The target is a YubB ferredoxin-like domain-containing protein from Chryseobacterium, and the sequence used here may represent just one of its domains. The site is mostly a face of beta strands, bordered by a little helix and loop at the C-terminal end.

Target sequence: MANWCNNTLVFVGTPGAIEQITVLFNTIAQMGQQIDFEKLPDFLGGTEDHFFCYISYNHDGMVEYETRWTPNIQAVVRIAKHYNVDFTLGYQEISNCLYGMATYANGILKTICLDPMDFGRF

The binder is a nanobody, with three binding loops (CDR1 to CDR3) on a supporting framework.

Starting sequence: EVQLVESGGGLVQPGRSLTLSCAASGFDFNLAVMGWYRQAPGKQRELVAAILLGLTHYADSVKGRFTISRDNAKNSIYLQMNSLRPEDTALYYCAARDLDPDDLPVYWGQGTQVTVSS

Computed backbone of the complex, before any changes:
């Protein structure tokens, strides 16, 4: 049953854009276990089968959530394009013990796979 | 210029707690893996804990006893060390690695000594 991916996400943009994104995530979180995708913005169309679960905000204002198996980078890019923001997403694929990072800046998506022991390779 | 400054080390009795702090500057705090390493006399440096954005990883020897955390507003990471044992005695280093795909170096602090003894 532990085929989940932990995600931590921070957006960088205008305060107004960041506030709108916070409202979006709060709207998704309030729907609980049965997401009504008809009530979500159209730009999220096509992301429904790989979606945000267990959304919360930490004390630094980062969004924490889980996804099945792998990170839902497509959905995050859709959000970033719609609100014209950048992001950094850190993720851990629990079943594979893999860490990764995706960054989106100036329309360019980059991904990096990490071994958590990279500091120990000296 | 990258700077990592550790604090919070000291001499404590077994079973007690310490909190280490590392103040960081000179890089994008959200784009780095940061963590704590330790080196005991006569031993190789070993990873204790790492954090990326909010995701954490721990050495098996400290799981359940140590907690790494970060505070972006203070550009700092912390290591809460509970239930300290004599084998936790070491010089503890803060380390940071920028995650740019280029092969950037690991930056190290000067270290803070933790000594656990009766």
């Amino acid at each position: 049953m532990a085929n989940w991916c932990n995600n931590t996400l921070v957006f960088v943009g205008t305060p107004g854009a960041i506030e709108q994104i916070t409202v979006l995530f709060n709207t998704i979180a309030q729907m609980g276990q049965q997401i009504d995708f008809e009530k979500l913005p159209d730009f999220l169309g096509g992301t429904e089968d790989h979606f945000f679960c267990y959304i919360s905000y930490n004390h630094d204002g980062m969004v924490e959530y889980e996804t099945r198996w792998t990170p839902n980078i497509q959905a995050v890019v859709r959000i970033a394009k719609h609100y014209n923001v950048d992001f950094t997403l850190g993720y851990q694929e629990i079943s594979n013990c893999l860490y990764g990072m995706a960054t989106y800046a100036n329309g360019i998506l980059k991904t990096i796979c990490l071994d958590p022991m990279d500091f120990g390779r000296f | 210029e990258v700077q990592l400054v550790e604090s919070g080390g000291g001499l404590v009795q077994p079973g007690r707690s310490l909190t280490l702090s590392c103040a960081a500057s000179g890089f994008d705090f959200n784009l780095a893996v940061m963590g704590w390493y330790r080196q005991a006399p006569g031993k190789q440096r070993e990873l204790v804990a790492a954090i990326l954005l909010g995701l954490t990883h721990y050495a098996d020897s400290v799981k359940g006893r140590f907690t790494i955390s970060r505070d972006n507003a203070k550009n700092s990471i912390y290591l809460q060390m509970n239930s300290l044992r004599p084998e936790d005695t070491a010089l503890y280093y803060c380390a940071a690695r920028d995650l740019d795909p280029d092969d950037l170096p690991v930056y190290w602090g000067q270290g803070t000594q933790v000594t656990v003894s009766s």

Residues are numbered sequentially along each chain, without an antibody numbering scheme. All structures and outcomes here are computed predictions, so real binding may differ. Each mutant adds a pair of binder mutations to the best design so far and is carried forward only if predicted affinity is higher.

## Mutant 1: L31K and V106E

In the starting design, Leu31 in CDR1 rests against target Thr88, and Val106 in CDR3 against target Phe122. With L31K and V106E, predicted affinity is much higher, making this the best design so far.

Lys31 now lies against target Met101 and Thr103, while Glu106 has no lasting contact. Elsewhere, binder Leu55 reaches target Gln92, and target Lys110 gains a backbone hydrogen bond with binder Asp100 and a salt bridge with binder Asp102. Lysine's long hydrocarbon stem may suit its new neighbours, and CDR3 appears better anchored, but neither mutation can be credited alone.

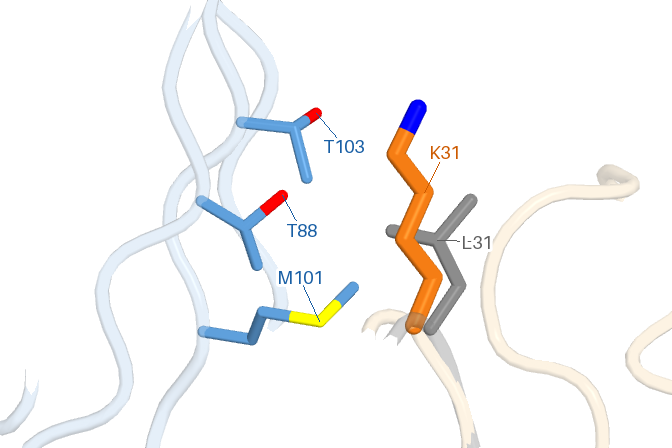
L31K beside target Thr88, Met101 and Thr103, with the old side chain in gray, the new one in orange and target residues in blue. Here and below, any dashes link polar atoms that lie close in one sampled model; the text follows the consensus of the predictions, so the two can differ.

## Mutant 2: L53W and H57M

Both mutations fall in CDR2, where Leu53 touches target Thr8, Met62, Thr88 and Leu89, and His57 touches target Phe119. Predicted affinity is much lower.

The binder can no longer be placed reliably, so there are no new contacts to read. Tryptophan may be too bulky for the space leucine occupies on the strands, though H57M could also contribute.

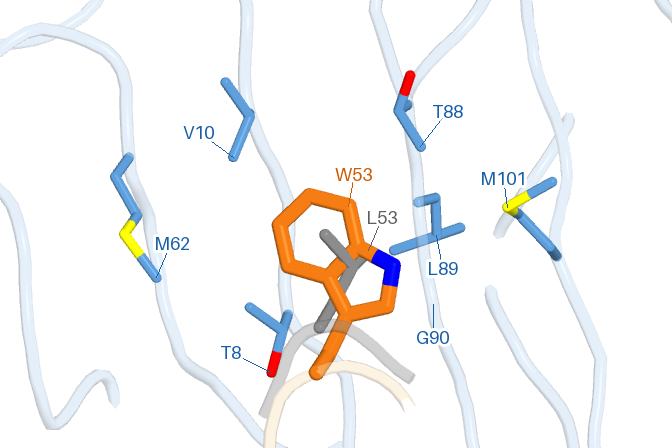
L53W among target Thr8, Met62, Thr88 and Leu89.

## Mutant 3: R97Q and D102W

In CDR3, Arg97 has no stable partner, whereas Asp102 forms the salt bridge with target Lys110. Replacing them with glutamine and tryptophan gives lower predicted affinity.

Gln97 reaches target Phe122, but Trp102 finds nothing to settle on. Losing the charge pair probably costs more than the new packing returns.

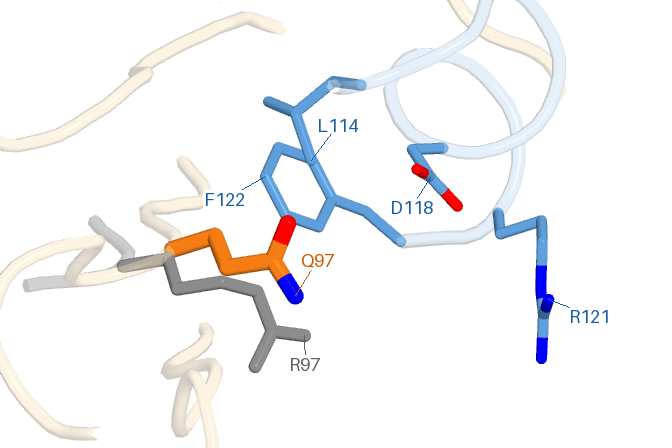
R97Q near target Leu114, Asp118, Arg121 and Phe122.

## Mutant 4: I51T and L99F

Ile51 in CDR2 only grazes target Phe119, while Leu99 in CDR3 sits against target Met101 and Leu114. When they become threonine and phenylalanine, predicted affinity is far lower.

No dependable binding arrangement emerges. A rigid ring may fit this hydrophobic patch less well than leucine, or threonine may weaken the base of CDR2.

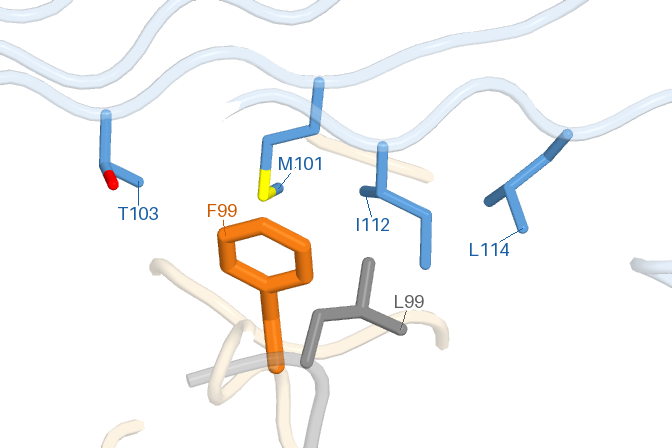
L99F with target Met101, Thr103, Ile112 and Leu114.

## Mutant 5: H57W and R97W

Tryptophan replaces both His57, which leans on target Phe119, and Arg97, which lacks a steady contact. The result is a much lower predicted affinity.

The nanobody adopts a different orientation, with Trp57 against target Gly90, Tyr99 and Leu114 and Trp97 unengaged. The new contacts may come at the expense of a better overall fit.

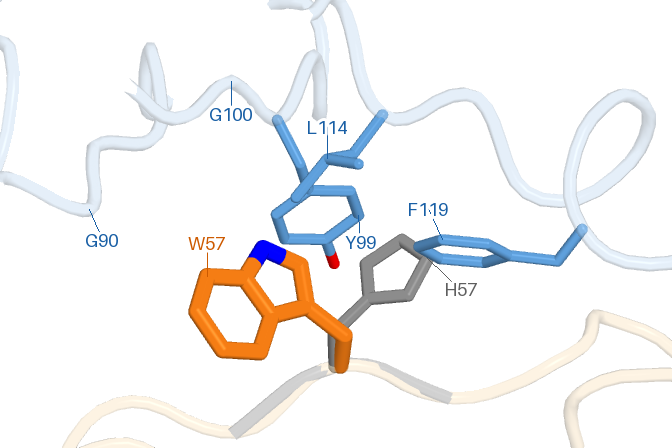
H57W with target Gly90, Tyr99, Leu114 and Phe119, the old binder overlaid on the new pose.

## Mutant 6: N30R and L55P

Asn30 in CDR1 touches target Val10, and Leu55 in CDR2 nestles among target Asn6, Gly90, Tyr91, Gln92 and Tyr99. Predicted affinity is far lower with arginine and proline in their places.

The modelled complex is too uncertain to interpret. Proline restricts the backbone and lacks leucine's reach, so disruption of CDR2 is plausible, although Arg30 may share responsibility.

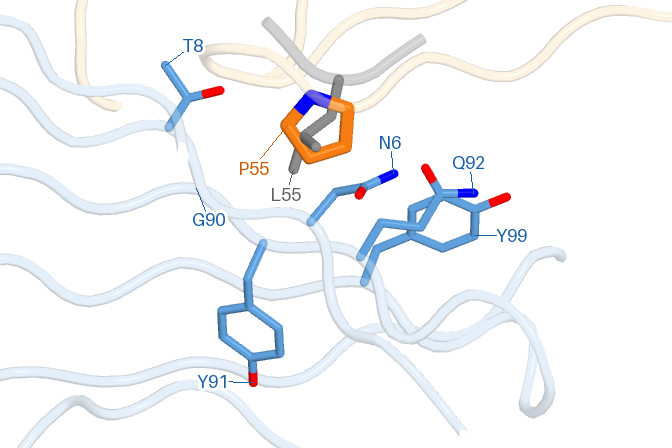
L55P amid target Asn6, Gly90, Tyr91, Gln92 and Tyr99.

## Mutant 7: L55D and D100P

Here Leu55, in its niche by target Tyr91 and Tyr99, becomes aspartate, and Asp100, which has a backbone hydrogen bond with target Lys110, becomes proline. This pair leaves predicted affinity much lower.

The binder finds no convincing position. Burying a charge where leucine sat is likely to be costly, and proline could distort the CDR3 backbone.

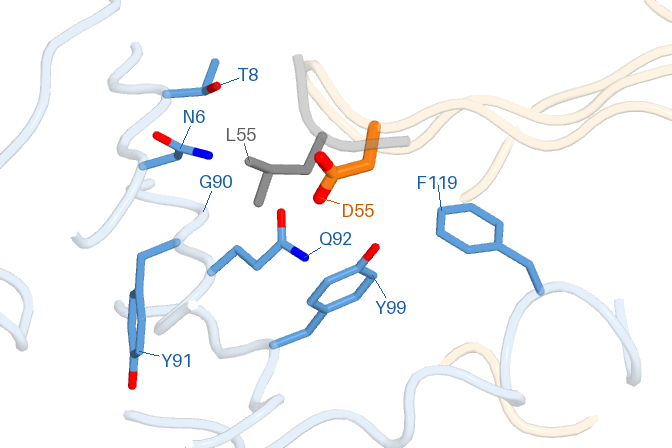
L55D with target Asn6, Tyr91, Gln92 and Tyr99.

## Mutant 8: G54S and L55V

Gly54 in CDR2 just brushes target Thr8 and Glu64, next to the extensively packed Leu55. With serine and valine at these positions, predicted affinity is lower.

Ser54 touches target Thr8 and hydrogen bonds to Glu64. Val55 keeps target Tyr91, Gln92 and Tyr99 but loses Asn6 and Gly90. Valine seems too short to fill the niche, which may outweigh the added hydrogen bond.

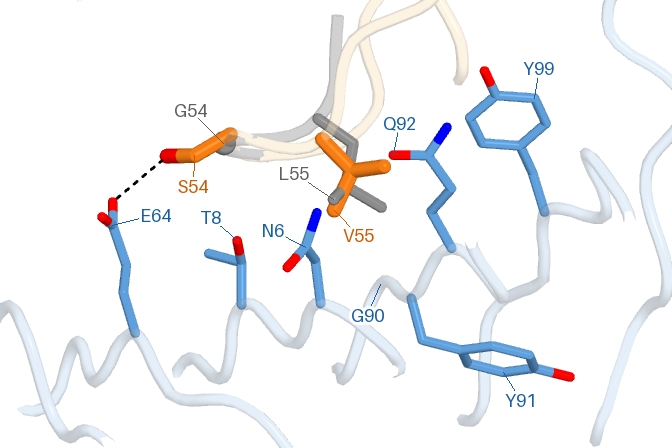
G54S and L55V with target Asn6, Thr8, Glu64, Gly90 and Tyr99.

## Mutant 9: N30V and A96I

Branched hydrophobic side chains replace Asn30, which contacts target Val10, and Ala96 in CDR3, which has no consistent contact. Predicted affinity comes out much lower.

Without a trustworthy complex, contacts cannot explain the result. One possibility is that isoleucine crowds the base of CDR3.

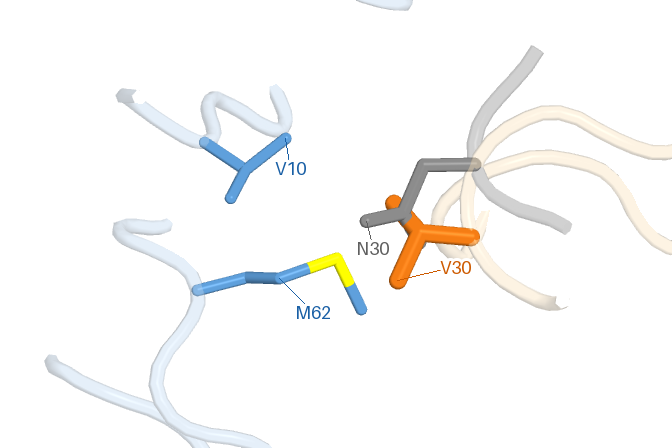
N30V near target Val10 and Met62.

## Mutant 10: V33W and I51Y

Val33 in CDR1 presses on target Phe119, which binder Ile51 only skims. Making both binder residues aromatic yields lower predicted affinity.

Trp33 spreads over target Tyr99, Leu114, Pro116 and Phe119, while Tyr51 has no stable partner. The binder shifts, and its Ala50 and Leu52 lose target Phe119. The large ring appears to gain contacts by displacing its neighbours.

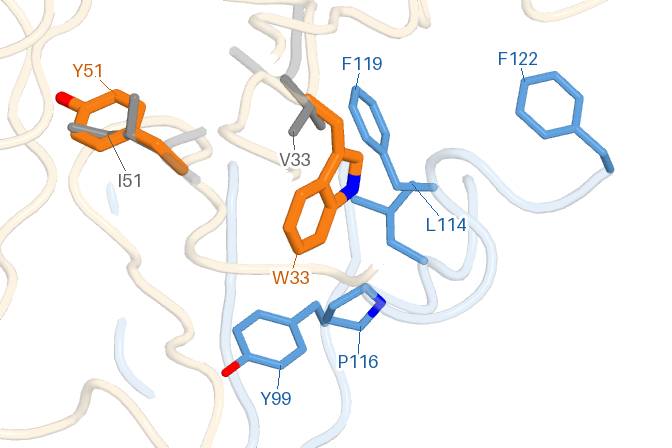
V33W and I51Y with target Tyr99, Leu114, Pro116 and Phe119.

## Mutant 11: G54S and E106I

Serine again replaces Gly54, which lies at the edge of contact with target Thr8 and Glu64, and isoleucine replaces the unengaged Glu106. Predicted affinity is lower than for the best design so far.

Ser54 hydrogen bonds to target Thr8 and Glu64, but Ile106 gains nothing. Binder Lys31 loses target Met101, and backbone hydrogen bonds to target Tyr99 and Lys110 disappear. Glu106 may help indirectly, though its contacts do not show how.

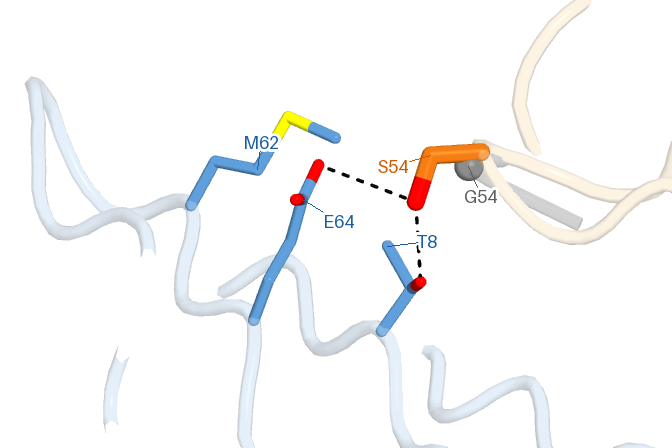
G54S beside target Thr8, Met62 and Glu64.

## Mutant 12: G54S and R97I

The same change to Gly54, near target Thr8 and Glu64, now accompanies isoleucine in place of Arg97, which has no steady contact. Predicted affinity is higher, and this mutant becomes the best design so far.

Ser54 hydrogen bonds to target Thr8 and Glu64, and Ile97 lies against target Phe122. Binder Leu55 takes over the backbone hydrogen bond to target Tyr99 from binder Thr56, which now bonds to target Gln92. Isoleucine plausibly suits the aromatic ring better than a charged arginine does. Since G54S also appears in mutants with lower predicted affinity, its partner seems to matter, but R97I is never tested alone.

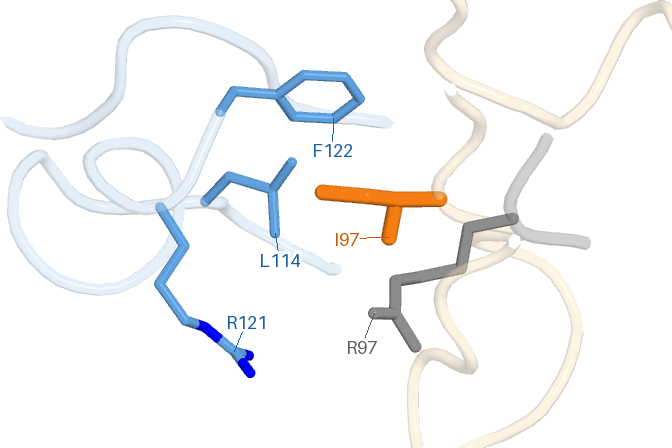
R97I with target Leu114, Arg121 and Phe122.

## Mutant 13: A32V and P101K

Neither Ala32 in CDR1 nor Pro101 in CDR3 has a lasting contact with the target. After their change to valine and lysine, predicted affinity is lower.

The new side chains are also unengaged, yet backbone hydrogen bonds to target Gln92 and Lys110 are lost. The original residues may help by holding the loops in shape.

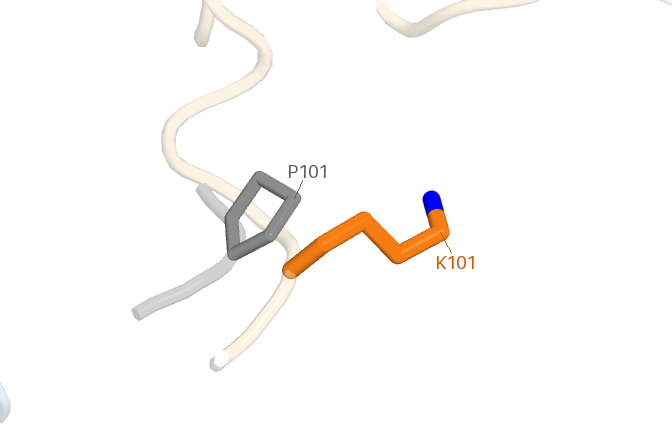
P101K, with no target residue close enough to draw.

## Mutant 14: S54R and L55V

Arginine replaces Ser54, the hydrogen-bond partner of target Thr8 and Glu64, and valine replaces Leu55, still seated by target Tyr91 and Tyr99. Together they make predicted affinity far lower.

The binder's placement becomes unreliable. Arginine could in principle pair with target Glu64, but it may be too long for this spot, and valine probably underfills the niche again.

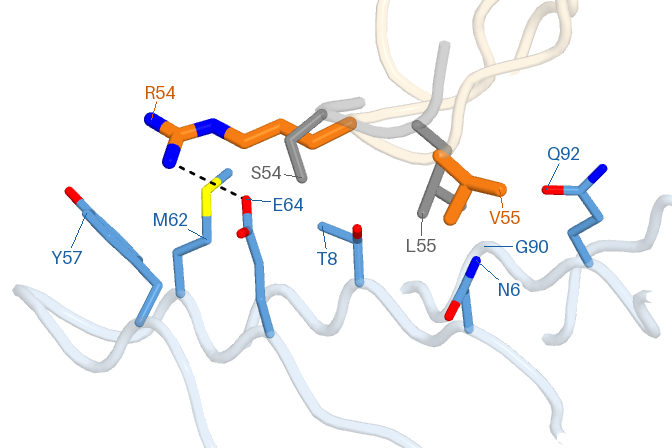
S54R and L55V with target Asn6, Thr8, Glu64, Gly90 and Gln92.

## Mutant 15: L52I and D100Y

Leu52 in CDR2 touches target Tyr99, and Asp100 has its backbone hydrogen bond with target Lys110. The mutant carrying isoleucine and tyrosine has much lower predicted affinity.

Ile52 retains target Tyr99, but Tyr100 only grazes target Thr103 and Lys110. Binder Leu55 also loses its backbone bond to target Tyr99, although its neighbours form others. Weaker anchoring of CDR3 is a possible cause.

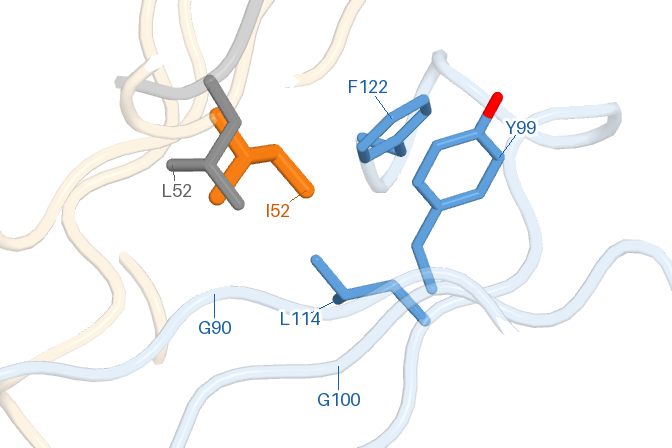
L52I near target Gly90, Tyr99, Gly100 and Leu114.

## Mutant 16: S54Y and I97M

Ser54, bonded to target Thr8 and Glu64, becomes tyrosine, and Ile97, against target Phe122, becomes methionine. Predicted affinity is much lower.

Met97 keeps that contact, whereas Tyr54 trades the hydrogen bonds for packing against target Met62. Backbone bonds from binder Leu55 and His57 to target Tyr99 also vanish, suggesting that a large residue at position 54 unsettles CDR2.

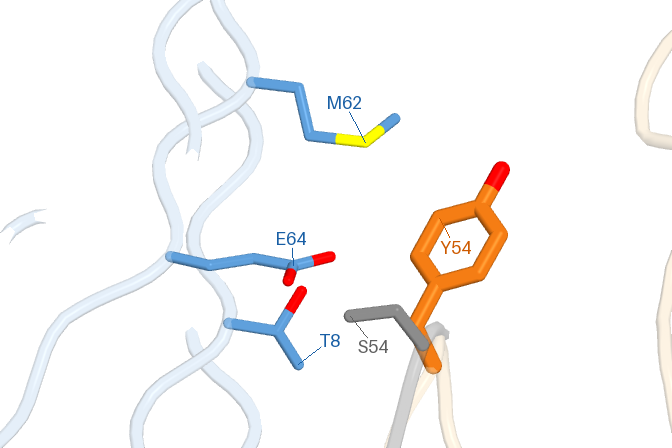
S54Y with target Thr8, Met62 and Glu64.

## Mutant 17: L99I and L104F

In CDR3, Leu99 covers target Met101, Ile112 and Leu114, and Leu104 also meets target Ile112. With isoleucine and phenylalanine substituted, predicted affinity is far lower.

Phe104 still touches target Ile112, but Ile99 no longer reaches target Leu114, and CDR2 loses backbone bonds to target Gln92 and Tyr99. Both mutations preserve hydrophobicity, so this patch seems sensitive to shape.

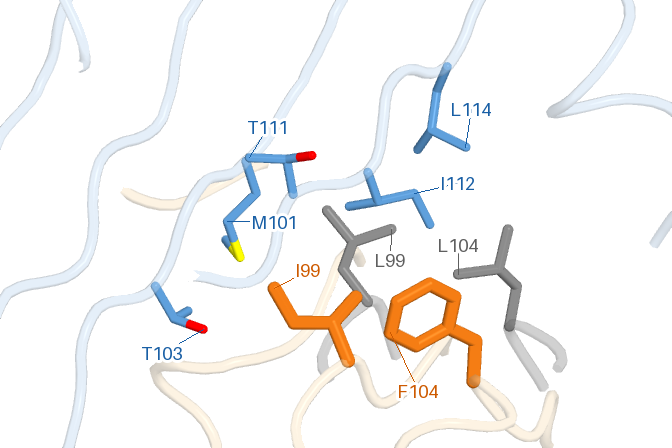
L99I and L104F with target Met101, Ile112 and Leu114.

## Mutant 18: L52F and I97A

This pair enlarges Leu52, which rests on target Tyr99, and trims Ile97, which rests on target Phe122. Predicted affinity ends up much lower.

Phe52 moves onto target Gly90 and Met101, Ala97 has no stable contact, and binder Leu47 and Ala50 lose target Phe119. A looser hold on the target's C-terminal aromatic rings is a likely explanation.

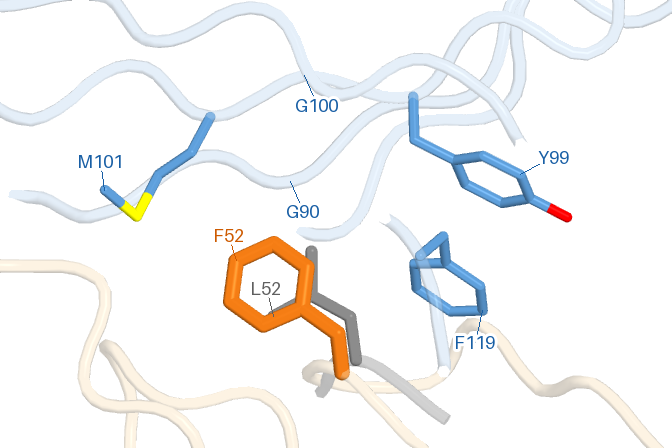
L52F among target Gly90, Tyr99, Met101 and Phe119.

## The final design

The best design overall is mutant 12, which carries L31K, G54S, R97I and V106E. Its predicted affinity is much higher than that of the starting design, and its interface is modelled with moderate confidence.

Final sequence: EVQLVESGGGLVQPGRSLTLSCAASGFDFNKAVMGWYRQAPGKQRELVAAILLSLTHYADSVKGRFTISRDNAKNSIYLQMNSLRPEDTALYYCAAIDLDPDDLPEYWGQGTQVTVSS

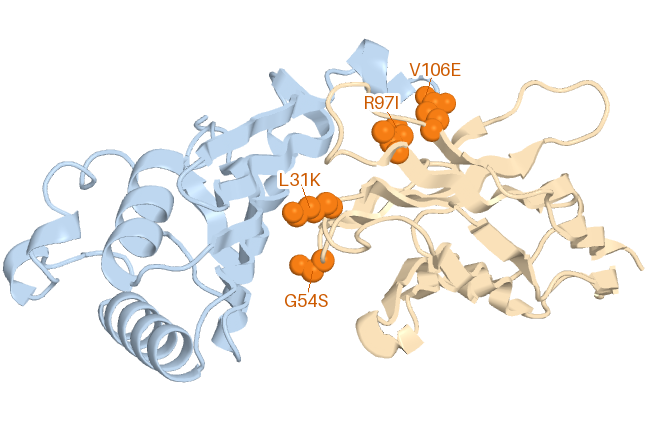
The final complex, with the target in pale blue, the binder in pale orange and side chains that differ from the start as orange spheres.

## What this target wants from a binder

Because the mutations come in pairs, preferences at single positions are inferences. The predictions favor a CDR2 that fits closely against the target's strands. Binder Leu55 fills the niche by target Tyr91 and Tyr99, backbone hydrogen bonds secure target Gln92 and Tyr99, and a small residue at binder position 54, here serine, meets target Thr8 and Glu64. Leucine remains the favored choice at binder positions 52 and 53.

Around this core, the predictions favor medium-sized aliphatic side chains: binder Val33 on target Phe119, Ile97 on target Phe122, and Leu99 and Leu104 on the patch around target Ile112. Binder Lys31 adds a long stem against target Met101 and Thr103, and binder Asp100 ties CDR3 to target Lys110.

They disfavor bulky aromatic replacements at the interface, any shortening of binder Leu55 or charge in its place, and new prolines in the contact loops. They also favor keeping binder Ala32, Pro101, Asp102 and Glu106, which may support the interface even without a steady target contact in the final design.